Scientist: What is the target?

Colleague: A plastocyanin-like domain-containing protein from a Chloroflexota bacterium, possibly just one domain of it.

Scientist: And the site?

Colleague: Several strands and neighbouring loops, faced by an antibody Fv. All structures and binding effects here are computed, not measured, and may be mistaken.

Scientist: The target sequence is MSLHDSDPVFPAWIDVGTGATVRWTNYGSAPQILRSGTPERPRPFFTAWIPPDASFSYTFTRTGTFEFFLQAHPEVQGKVTIR

The starting Fv, numbered sequentially along each chain, is VH: QVQLVQSGAEVKKPGSSVKVSCKASGGTLSNYPVGWVRQAPGQGLEWVGSVILVYGKTNYARKFQGRVTITADKSSNIAYMELTSLRFEDTAVYYCARLPLATFIIVIRVEGIDTIVWGQGTTVTVSS VL: QSALTQPPSASGSPGQSVTISCTGTYNDDRGMKLVSWYQQHAGKVPKLMIFEVSRRASGVPDRFSGSKSGNTASLTVSGLQAEDEADYYCSSFDFSKLYEVFGGGTKLTVL

Modelled complex:
């Protein structure tokens, strides 16, 4: 399967309560850098280097909406809404 | 916690169609893949297909190509599976399932709560 | 299409260990990293036992364990008990199609 040509993302939208931990696992063959924010406006909440077969976990303790993207694949974007 | 509640049992004649619904409560379907699995009496689990709501992308097992349509209504939090040209061998329990978020590169899970969630199943009986 | 092969049956006596295999027919190493195992008693919905090869689902006793070697995943049930008699299905993830595929199932009989 391929993403749509104009799709900025799979716009993953995770909607969970405060205290939730989200885990990103890299099943690709190359290391990935996961950054908070958008490619146009990176944010300082987290940046993670995730080698193949590795995971990054982040526990959200504040309410809000926290965007994320893969630096090498900025079309892979999403957000976590913490309520 | 997310629960999936499916529409009730159906008895159908050969050649007709069935549309099974799957409504989520306590959570959303919108960004999650929703899959459909069936089990004929005395048989194993068989993948029917899936939809990924945010892409609008559907994937159907080859066996069901041309007879199945899987859709979702994000505003109502309901997914649907429609199977047409029913045959006796389509008699089965049909399950919906909400799958974890995945791309072709990464898989995203919410720890402690983001496992596969199954509906209760919908019995479809095809008889004349 | 089913790309996963399981033995149709397995058996053991109470207290023994039984291993059920699940082999991919294609060189899909990525999908085999997301193997899940389901237990299904007659007339009930499948229950997730193991996911991501070796992680136990909540409430699953540690006598259930999962592993993989190459293109073969294994479910091991140790300390076999009568209630373990059920059908067991593996599944793997197809990253190209973004859906799961199931093995044909293994009927586990407790002697």
């Amino acid at each position: 399967m391929s993403l749509h040509d104009s799709d900025p993302v799979f716009p993953a939208w995770i909607d969970v309560g405060t205290g939730a931990t989200v885990r990103w696992t890299n099943y690709g063959s190359a290391p990935q850098i996961l950054r908070s924010g958008t490619p146009e406006r990176p944010r300082p909440f987290f940046t993670a280097w995730i080698p193949p077969d590795a995971s990054f976990s982040y526990t959200f303790t504040r309410t809000g909406t926290f965007e994320f993207f893969l630096q090498a694949h900025p079309e892979v974007q999403g957000k976590v809404t913490i309520r | 916690q997310v629960q999936l509640v499916q529409s009730g049992a159906e008895v159908k004649k050969p050649g007709s169609s069935v549309k099974v619904s799957c409504k989520a409560s306590g959570g959303t379907l919108s960004n999650y893949p929703v899959g459909w699995v069936r089990q004929a009496p005395g048989q194993g689990l068989e993948w029917v297909g899936s939809v990924i709501l945010v892409y609008g992308k559907t994937n159907y097992a080859r066996k069901f190509q041309g007879r199945v349509t899987i859709t979702a209504d994000k505003s109502s939090n309901i997914a649907y599976m429609e199977l047409t040209s029913l045959r006796f061998e389509d008699t089965a329990v049909y399950y919906c399932a909400r799958l974890p978020l995945a791309t072709f590169i990464i898989v995203i899970r919410v720890e402690g709560i983001d496992t596969i969630v199954w509906g209760q199943g919908t019995t479809v009986t095809v008889s004349s | 299409q089913s790309a996963l092969t399981q033995p149709p049956s397995a058996s053991g006596s109470p207290g023994q260990s039984v291993t059920i295999s699940c082999t991919g027919t294609y060189n899909d190493d990525r999908g085999m990293k997301l193997v899940s195992w389901y237990q299904q008693h007659a007339g009930k919905v499948p229950k997730l036992m193991i996911f991501e090869v070796s992680r136990r689902a909540s409430g699953v006793p540690d006598r259930f364990s999962g592993s993989k070697s190459g293109n073969t995943a294994s479910l091991t049930v140790s300390g076999l008990q009568a209630e373990d008699e059920a059908d067991y299905y593996c599944s793997s993830f197809d990253f190209s199609k973004l859906y799961e595929v199931f093995g044909g199932g293994t009927k586990l009989t407790v002697l």

That is our first incumbent, the design to beat. Is heavy-chain Val107 to Trp, with light-chain Lys33 to Ser and Phe51 to Asn, likely to gain or lose affinity?

Colleague: Likely to lose a great deal. Heavy-chain Val107 pairs its backbone with target Thr25 and, like light-chain Lys33, lies against target Tyr27. That lysine also forms a salt bridge with target Asp53, which serine cannot. The variant has no reliable placement, so the cause is unclear.

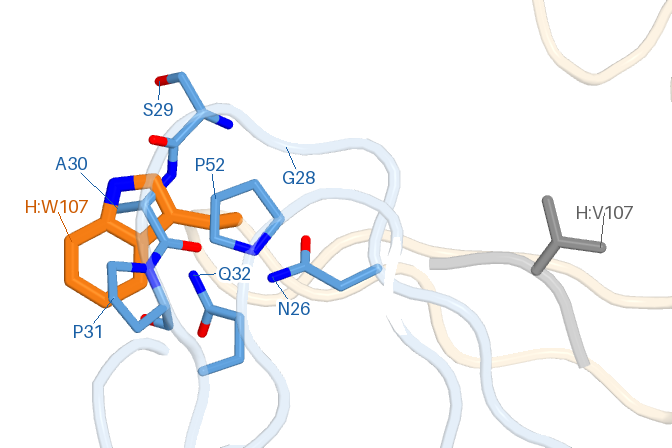
Heavy-chain Val107 to Trp laid onto the earlier pose near target Asn26, Gly28 and Gln32, with the old side chain gray, the new orange and the target blue. Only one of the repeated predictions is pictured each time, with dashes for its possible hydrogen bonds; the description keeps to bonds found in a majority of the models.

Scientist: Are heavy-chain Thr103 to Phe, Ile106 to Tyr and Val107 to Tyr deleterious?

Colleague: Yes, predicted to be. Heavy-chain Tyr106 hydrogen-bonds to target His73 but gives up isoleucine's contact with target Trp24, and position 107 switches its backbone pairing from target Thr25 to Tyr27. The larger rings may push this CDR-H3 stretch out of register.

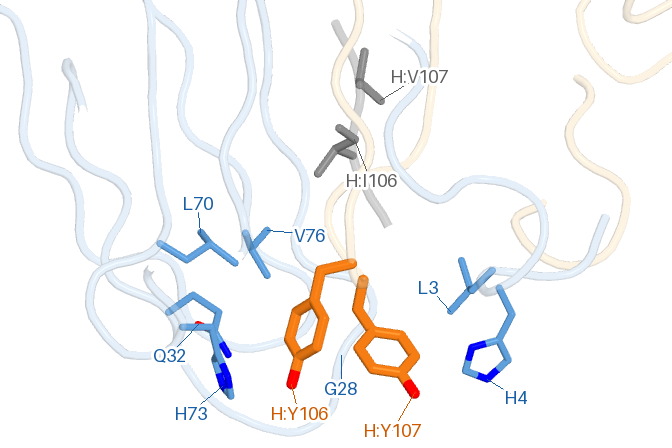
Heavy-chain Ile106 to Tyr and Val107 to Tyr near target Leu3, Leu70 and His73, with the old binder laid onto the new pose.

Scientist: How would you characterise heavy-chain Thr103 to Ser with light-chain Phe95 to Ile?

Colleague: Favourable: predicted binding improves, and this becomes the incumbent. Heavy-chain Ser103 hydrogen-bonds to the backbone of target Phe10, where threonine has no lasting contact. Light-chain Ile95 gives up phenylalanine's contact with target Tyr27. The smaller serine may place its hydroxyl more easily, but neither substitution is isolated.

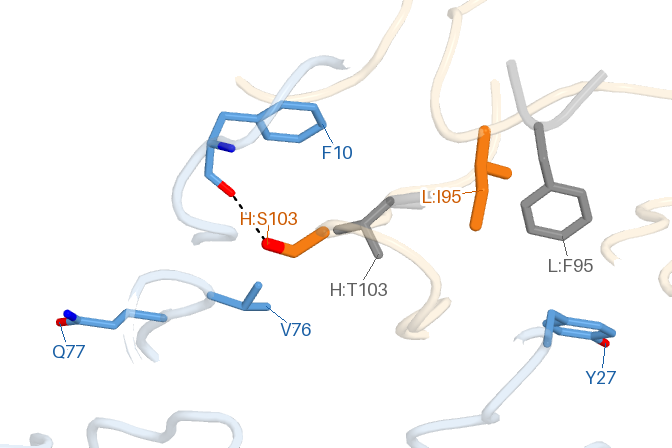
Heavy-chain Thr103 to Ser and light-chain Phe95 to Ile, with target Phe10, Tyr27, Val76 and Gln77.

Scientist: True or false: heavy-chain Ile52 to Tyr with Phe104 to Ile binds less tightly than the incumbent.

Colleague: True, as modelled. Heavy-chain Ile52 rests on target Phe10, and heavy-chain Phe104 on target Leu3, His73 and Val76. Neither replacement keeps a steady contact, the pose moves, and heavy-chain Ser103 loses its hydrogen bond.

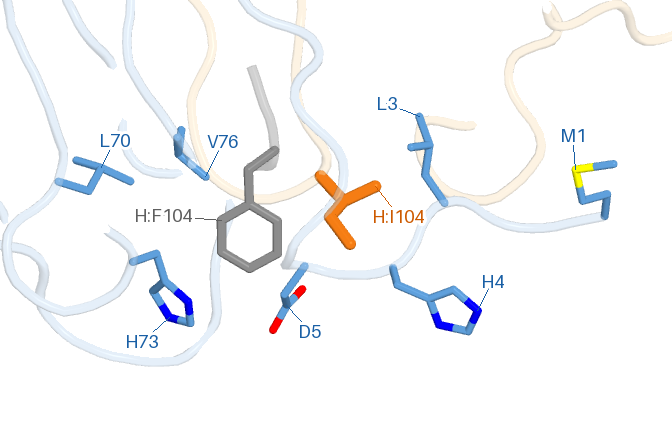
Heavy-chain Phe104 to Ile near target Leu3, His73 and Val76.

Scientist: Would heavy-chain Val110 to Ala with light-chain Glu52 to Asn gain or lose affinity?

Colleague: A large loss is expected. Heavy-chain Val110 meets target Val16, while light-chain Glu52 forms a salt bridge with target Arg23 and a hydrogen bond with target Tyr27. The variant's position is uncertain; losing hydrophobic surface, charge or both could explain the result.

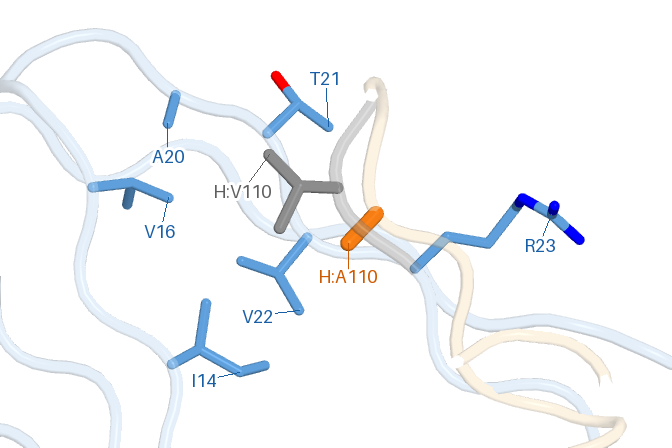
Heavy-chain Val110 to Ala laid onto the earlier pose near target Ile14, Val16 and Val22.

Scientist: Is heavy-chain Ile108 to Phe deleterious?

Colleague: Yes, severely so in the prediction. Like isoleucine, the ring contacts target Ile14, Trp24 and Phe68, and it also reaches target Ala12. Yet light-chain Glu52 loses its salt bridge to target Arg23. I infer that this hydrophobic spot suits a compact, branched side chain, and that a ring disturbs the surrounding fit.

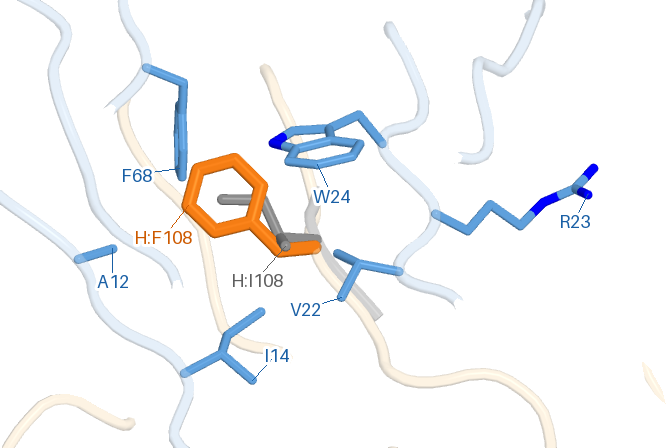
Heavy-chain Ile108 to Phe among target Ala12, Ile14, Trp24 and Phe68.

Scientist: What is the effect of heavy-chain Tyr55 to Leu and Leu101 to Phe, with light-chain Glu52 to Ser?

Colleague: Very unfavourable: computed binding suffers badly. Heavy-chain Tyr55 lies against target Phe10 and hydrogen-bonds to the backbone of target Pro11, while heavy-chain Leu101 covers target Ala12 and Ile14. The tyrosine hydroxyl and light-chain charge both go, but without a trustworthy structure I cannot apportion the loss.

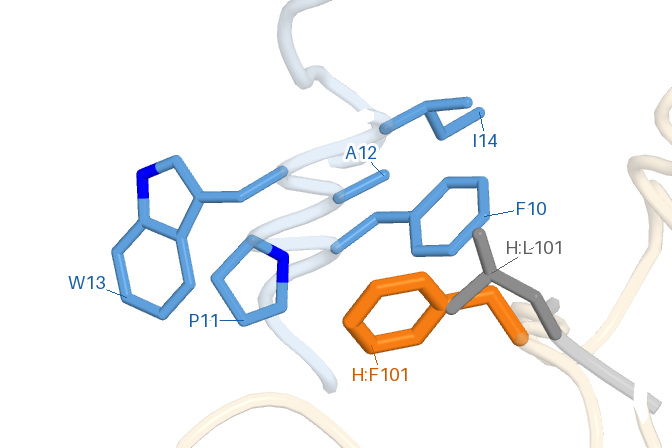
Heavy-chain Leu101 to Phe near target Ala12, Trp13 and Ile14.

Scientist: True or false: heavy-chain Phe104 to Leu with light-chain Leu98 to Glu weakens binding.

Colleague: True, and the predicted drop is large. Heavy-chain Leu104 only grazes the target, losing the ring's contacts with target His73 and Val76. Light-chain Glu98 leaves target Pro8, a nonpolar partner better suited to leucine. The pose slips, again breaking heavy-chain Ser103's hydrogen bond.

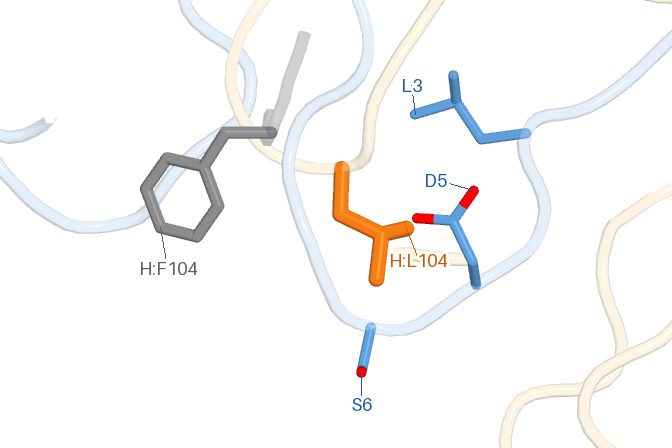
Heavy-chain Phe104 to Leu near target Leu3, Asp5 and Ser6, with the old binder laid onto the new pose.

Scientist: Is heavy-chain Asn31 to Tyr with light-chain Arg30 to Ile likely to gain or lose affinity?

Colleague: Likely neither; predicted affinity holds, and the incumbent stays. Heavy-chain Tyr31 still contacts target Trp13 but lacks asparagine's hydrogen bond to its backbone. Light-chain Ile30 gives up a salt bridge to target Asp7. The contacts do not explain why this costs so little.

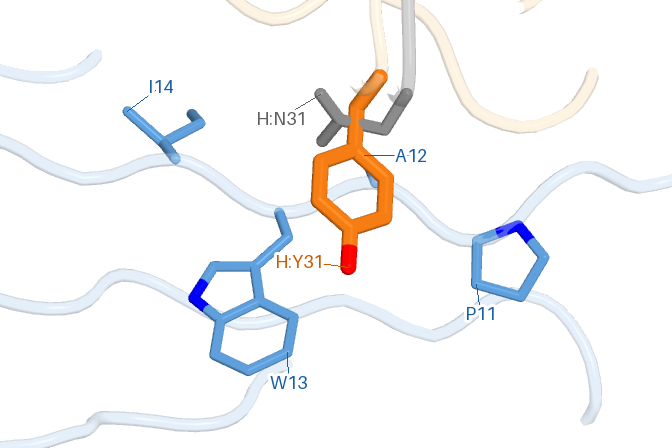
Heavy-chain Asn31 to Tyr beside target Ala12 and Trp13.

Scientist: Are heavy-chain Asn31 to Leu, Leu101 to Phe and Ile105 to Leu deleterious?

Colleague: Yes, strongly, by prediction. Heavy-chain Leu31 merely brushes target Trp13, heavy-chain Phe101 leaves target Ala12 and Ile14, and heavy-chain Leu105 keeps its backbone bond to target Tyr27 but loses target Gln32. The pose changes too, suggesting that hydrophobicity cannot substitute for shape.

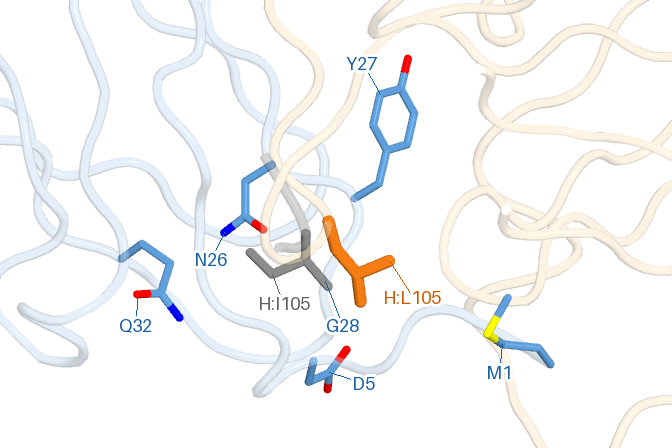
Heavy-chain Ile105 to Leu near target Tyr27, Gly28 and Gln32.

Scientist: How do heavy-chain Ala102 to Phe, light-chain Arg30 to His and light-chain Met32 to Ser affect binding?

Colleague: Unfavourably, in the model. Light-chain His30 trades the salt bridge to target Asp7 for contacts with target Tyr27 and Gly28. Heavy-chain position 102 hardly reaches the target either way, and light-chain position 32 has no steady partner. The design with light-chain Ile30 also lacks that bridge yet holds level, so the cause is unclear.

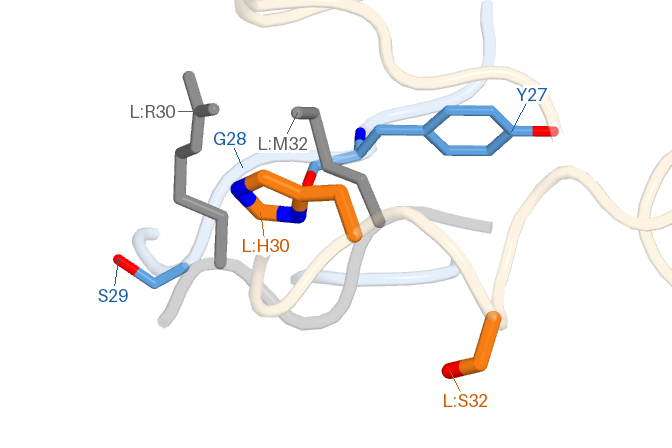
Light-chain Arg30 to His and Met32 to Ser near target Tyr27 and Gly28, with the old binder laid onto the new pose.

Scientist: True or false: heavy-chain Arg109 to Lys with light-chain Glu52 to Ser binds less tightly.

Colleague: True; much less tightly, as computed, and with no dependable pose. Heavy-chain Arg109 pairs its backbone with target Arg23 despite their like charges. Lysine stays positive, while serine removes a negative charge that may offset the repulsion. Every design replacing light-chain Glu52 fares badly, though always alongside other substitutions.

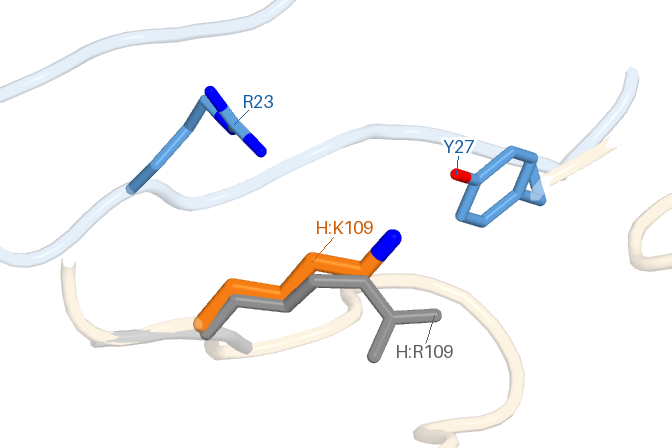
Heavy-chain Arg109 to Lys near target Arg23 and Tyr27.

Scientist: Would heavy-chain Ile52 to Val with Glu111 to Ile gain or lose affinity?

Colleague: Probably neither; modelled affinity holds, so the incumbent remains. Heavy-chain Val52 preserves the contact with target Phe10. Heavy-chain Ile111 keeps the backbone bond to target Thr21 and also lies against target Arg23. Backbone pairing needs no particular side chain, which may explain the tolerance.

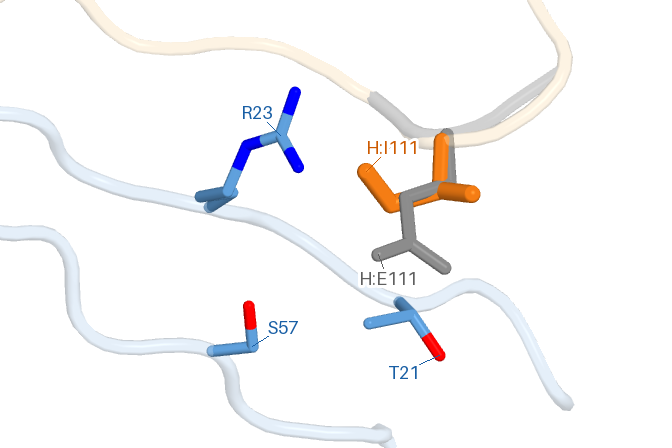
Heavy-chain Glu111 to Ile near target Thr21, Arg23 and Ser57.

Scientist: Is heavy-chain Asn31 to Ser deleterious?

Colleague: No, it is predicted to be advantageous, and becomes the incumbent. Serine keeps asparagine's contact and hydrogen bond with target Trp13, adds a backbone-to-backbone bond there, and reaches target Ala12. Its short side chain probably lets CDR-H1 sit closer to this strand.

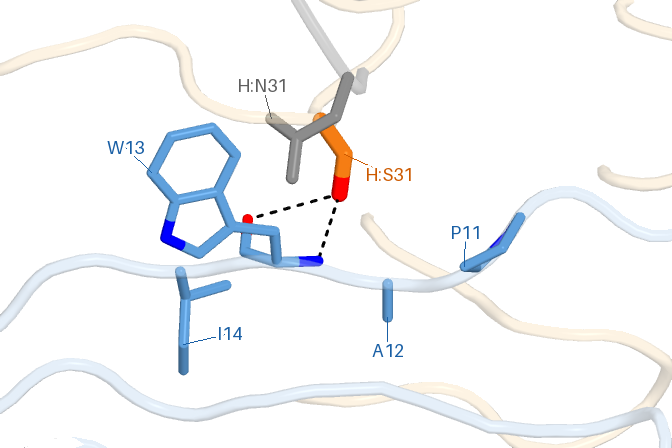
Heavy-chain Asn31 to Ser beside target Ala12 and Trp13.

Scientist: How would you characterise heavy-chain Lys57 to Thr, Phe104 to Gly and Ile105 to Phe?

Colleague: Favourable: expected binding improves, giving a new incumbent. Heavy-chain Thr57 keeps the contact with target Phe10. Heavy-chain Gly104 gives up most of its predecessor's packing, but heavy-chain Phe105 extends beyond isoleucine's contact with target Gly28 to target Met1, Leu3, Gln32, Leu70 and His73. One ring seems to take over from the other, a compensation the designs with heavy-chain Ile104 or Leu104 lack, though no substitution is isolated.

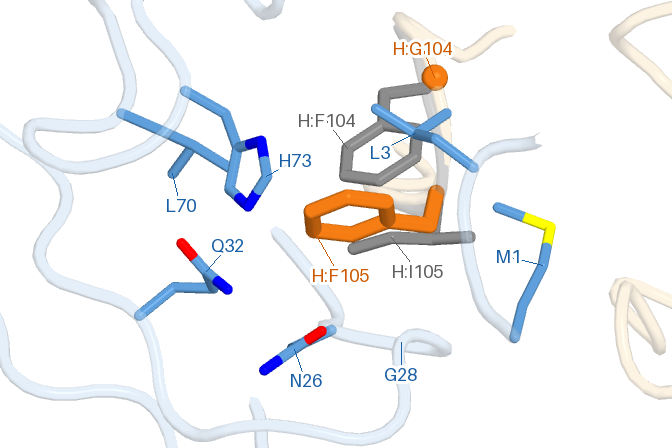
Heavy-chain Ile105 to Phe and Phe104 to Gly among target Met1, Leu3, Gln32, Leu70 and His73.

Scientist: Which design is best overall?

Colleague: That one, predicted to bind far better than the start, with a confidently modelled interface. It carries heavy-chain Ser31, Thr57, Ser103, Gly104 and Phe105, plus light-chain Ile95.

Its sequence is VH: QVQLVQSGAEVKKPGSSVKVSCKASGGTLSSYPVGWVRQAPGQGLEWVGSVILVYGTTNYARKFQGRVTITADKSSNIAYMELTSLRFEDTAVYYCARLPLASGFIVIRVEGIDTIVWGQGTTVTVSS VL: QSALTQPPSASGSPGQSVTISCTGTYNDDRGMKLVSWYQQHAGKVPKLMIFEVSRRASGVPDRFSGSKSGNTASLTVSGLQAEDEADYYCSSFDISKLYEVFGGGTKLTVL

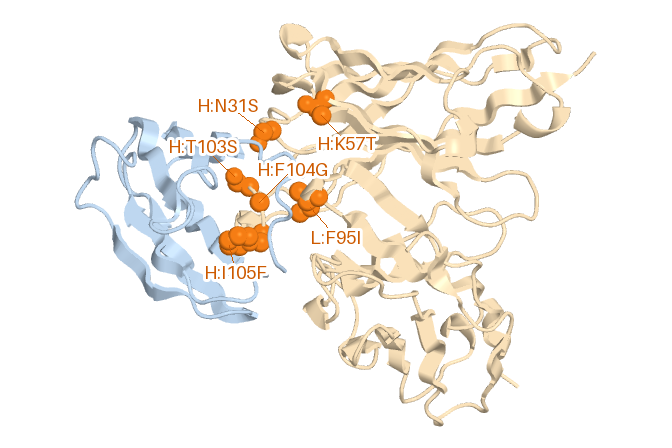
The whole final complex, with the target pale blue, the binder pale orange and side chains that differ from the start as orange spheres.

Scientist: So what does this target want from a binder?

Colleague: The predictions favour a CDR-H3 that pairs its backbone with target Thr21, Arg23, Thr25 and Tyr27, through heavy-chain positions 111, 109, 107 and 105. Between these, aliphatic heavy-chain Ile106, Ile108 and Val110 cover the hydrophobic surface around target Trp24, Phe68 and Val16. A ring near target Leu3 and His73 is favoured, best as heavy-chain Phe105 beside Gly104.

They also favour small hydroxyl side chains at heavy-chain 31 and 103, bonding to the backbone of target Trp13 and Phe10. Heavy-chain Tyr55, Leu101 and an aliphatic residue at 52 cover the same stretch, while light-chain Glu52 is worth keeping near target Tyr27 and Arg23.

Avoid phenylalanine at heavy-chain 108 above all. On evidence from combined substitutions only, also avoid rings at heavy-chain 101, 106 and 107, and removing the ring at 104 without supplying one next door.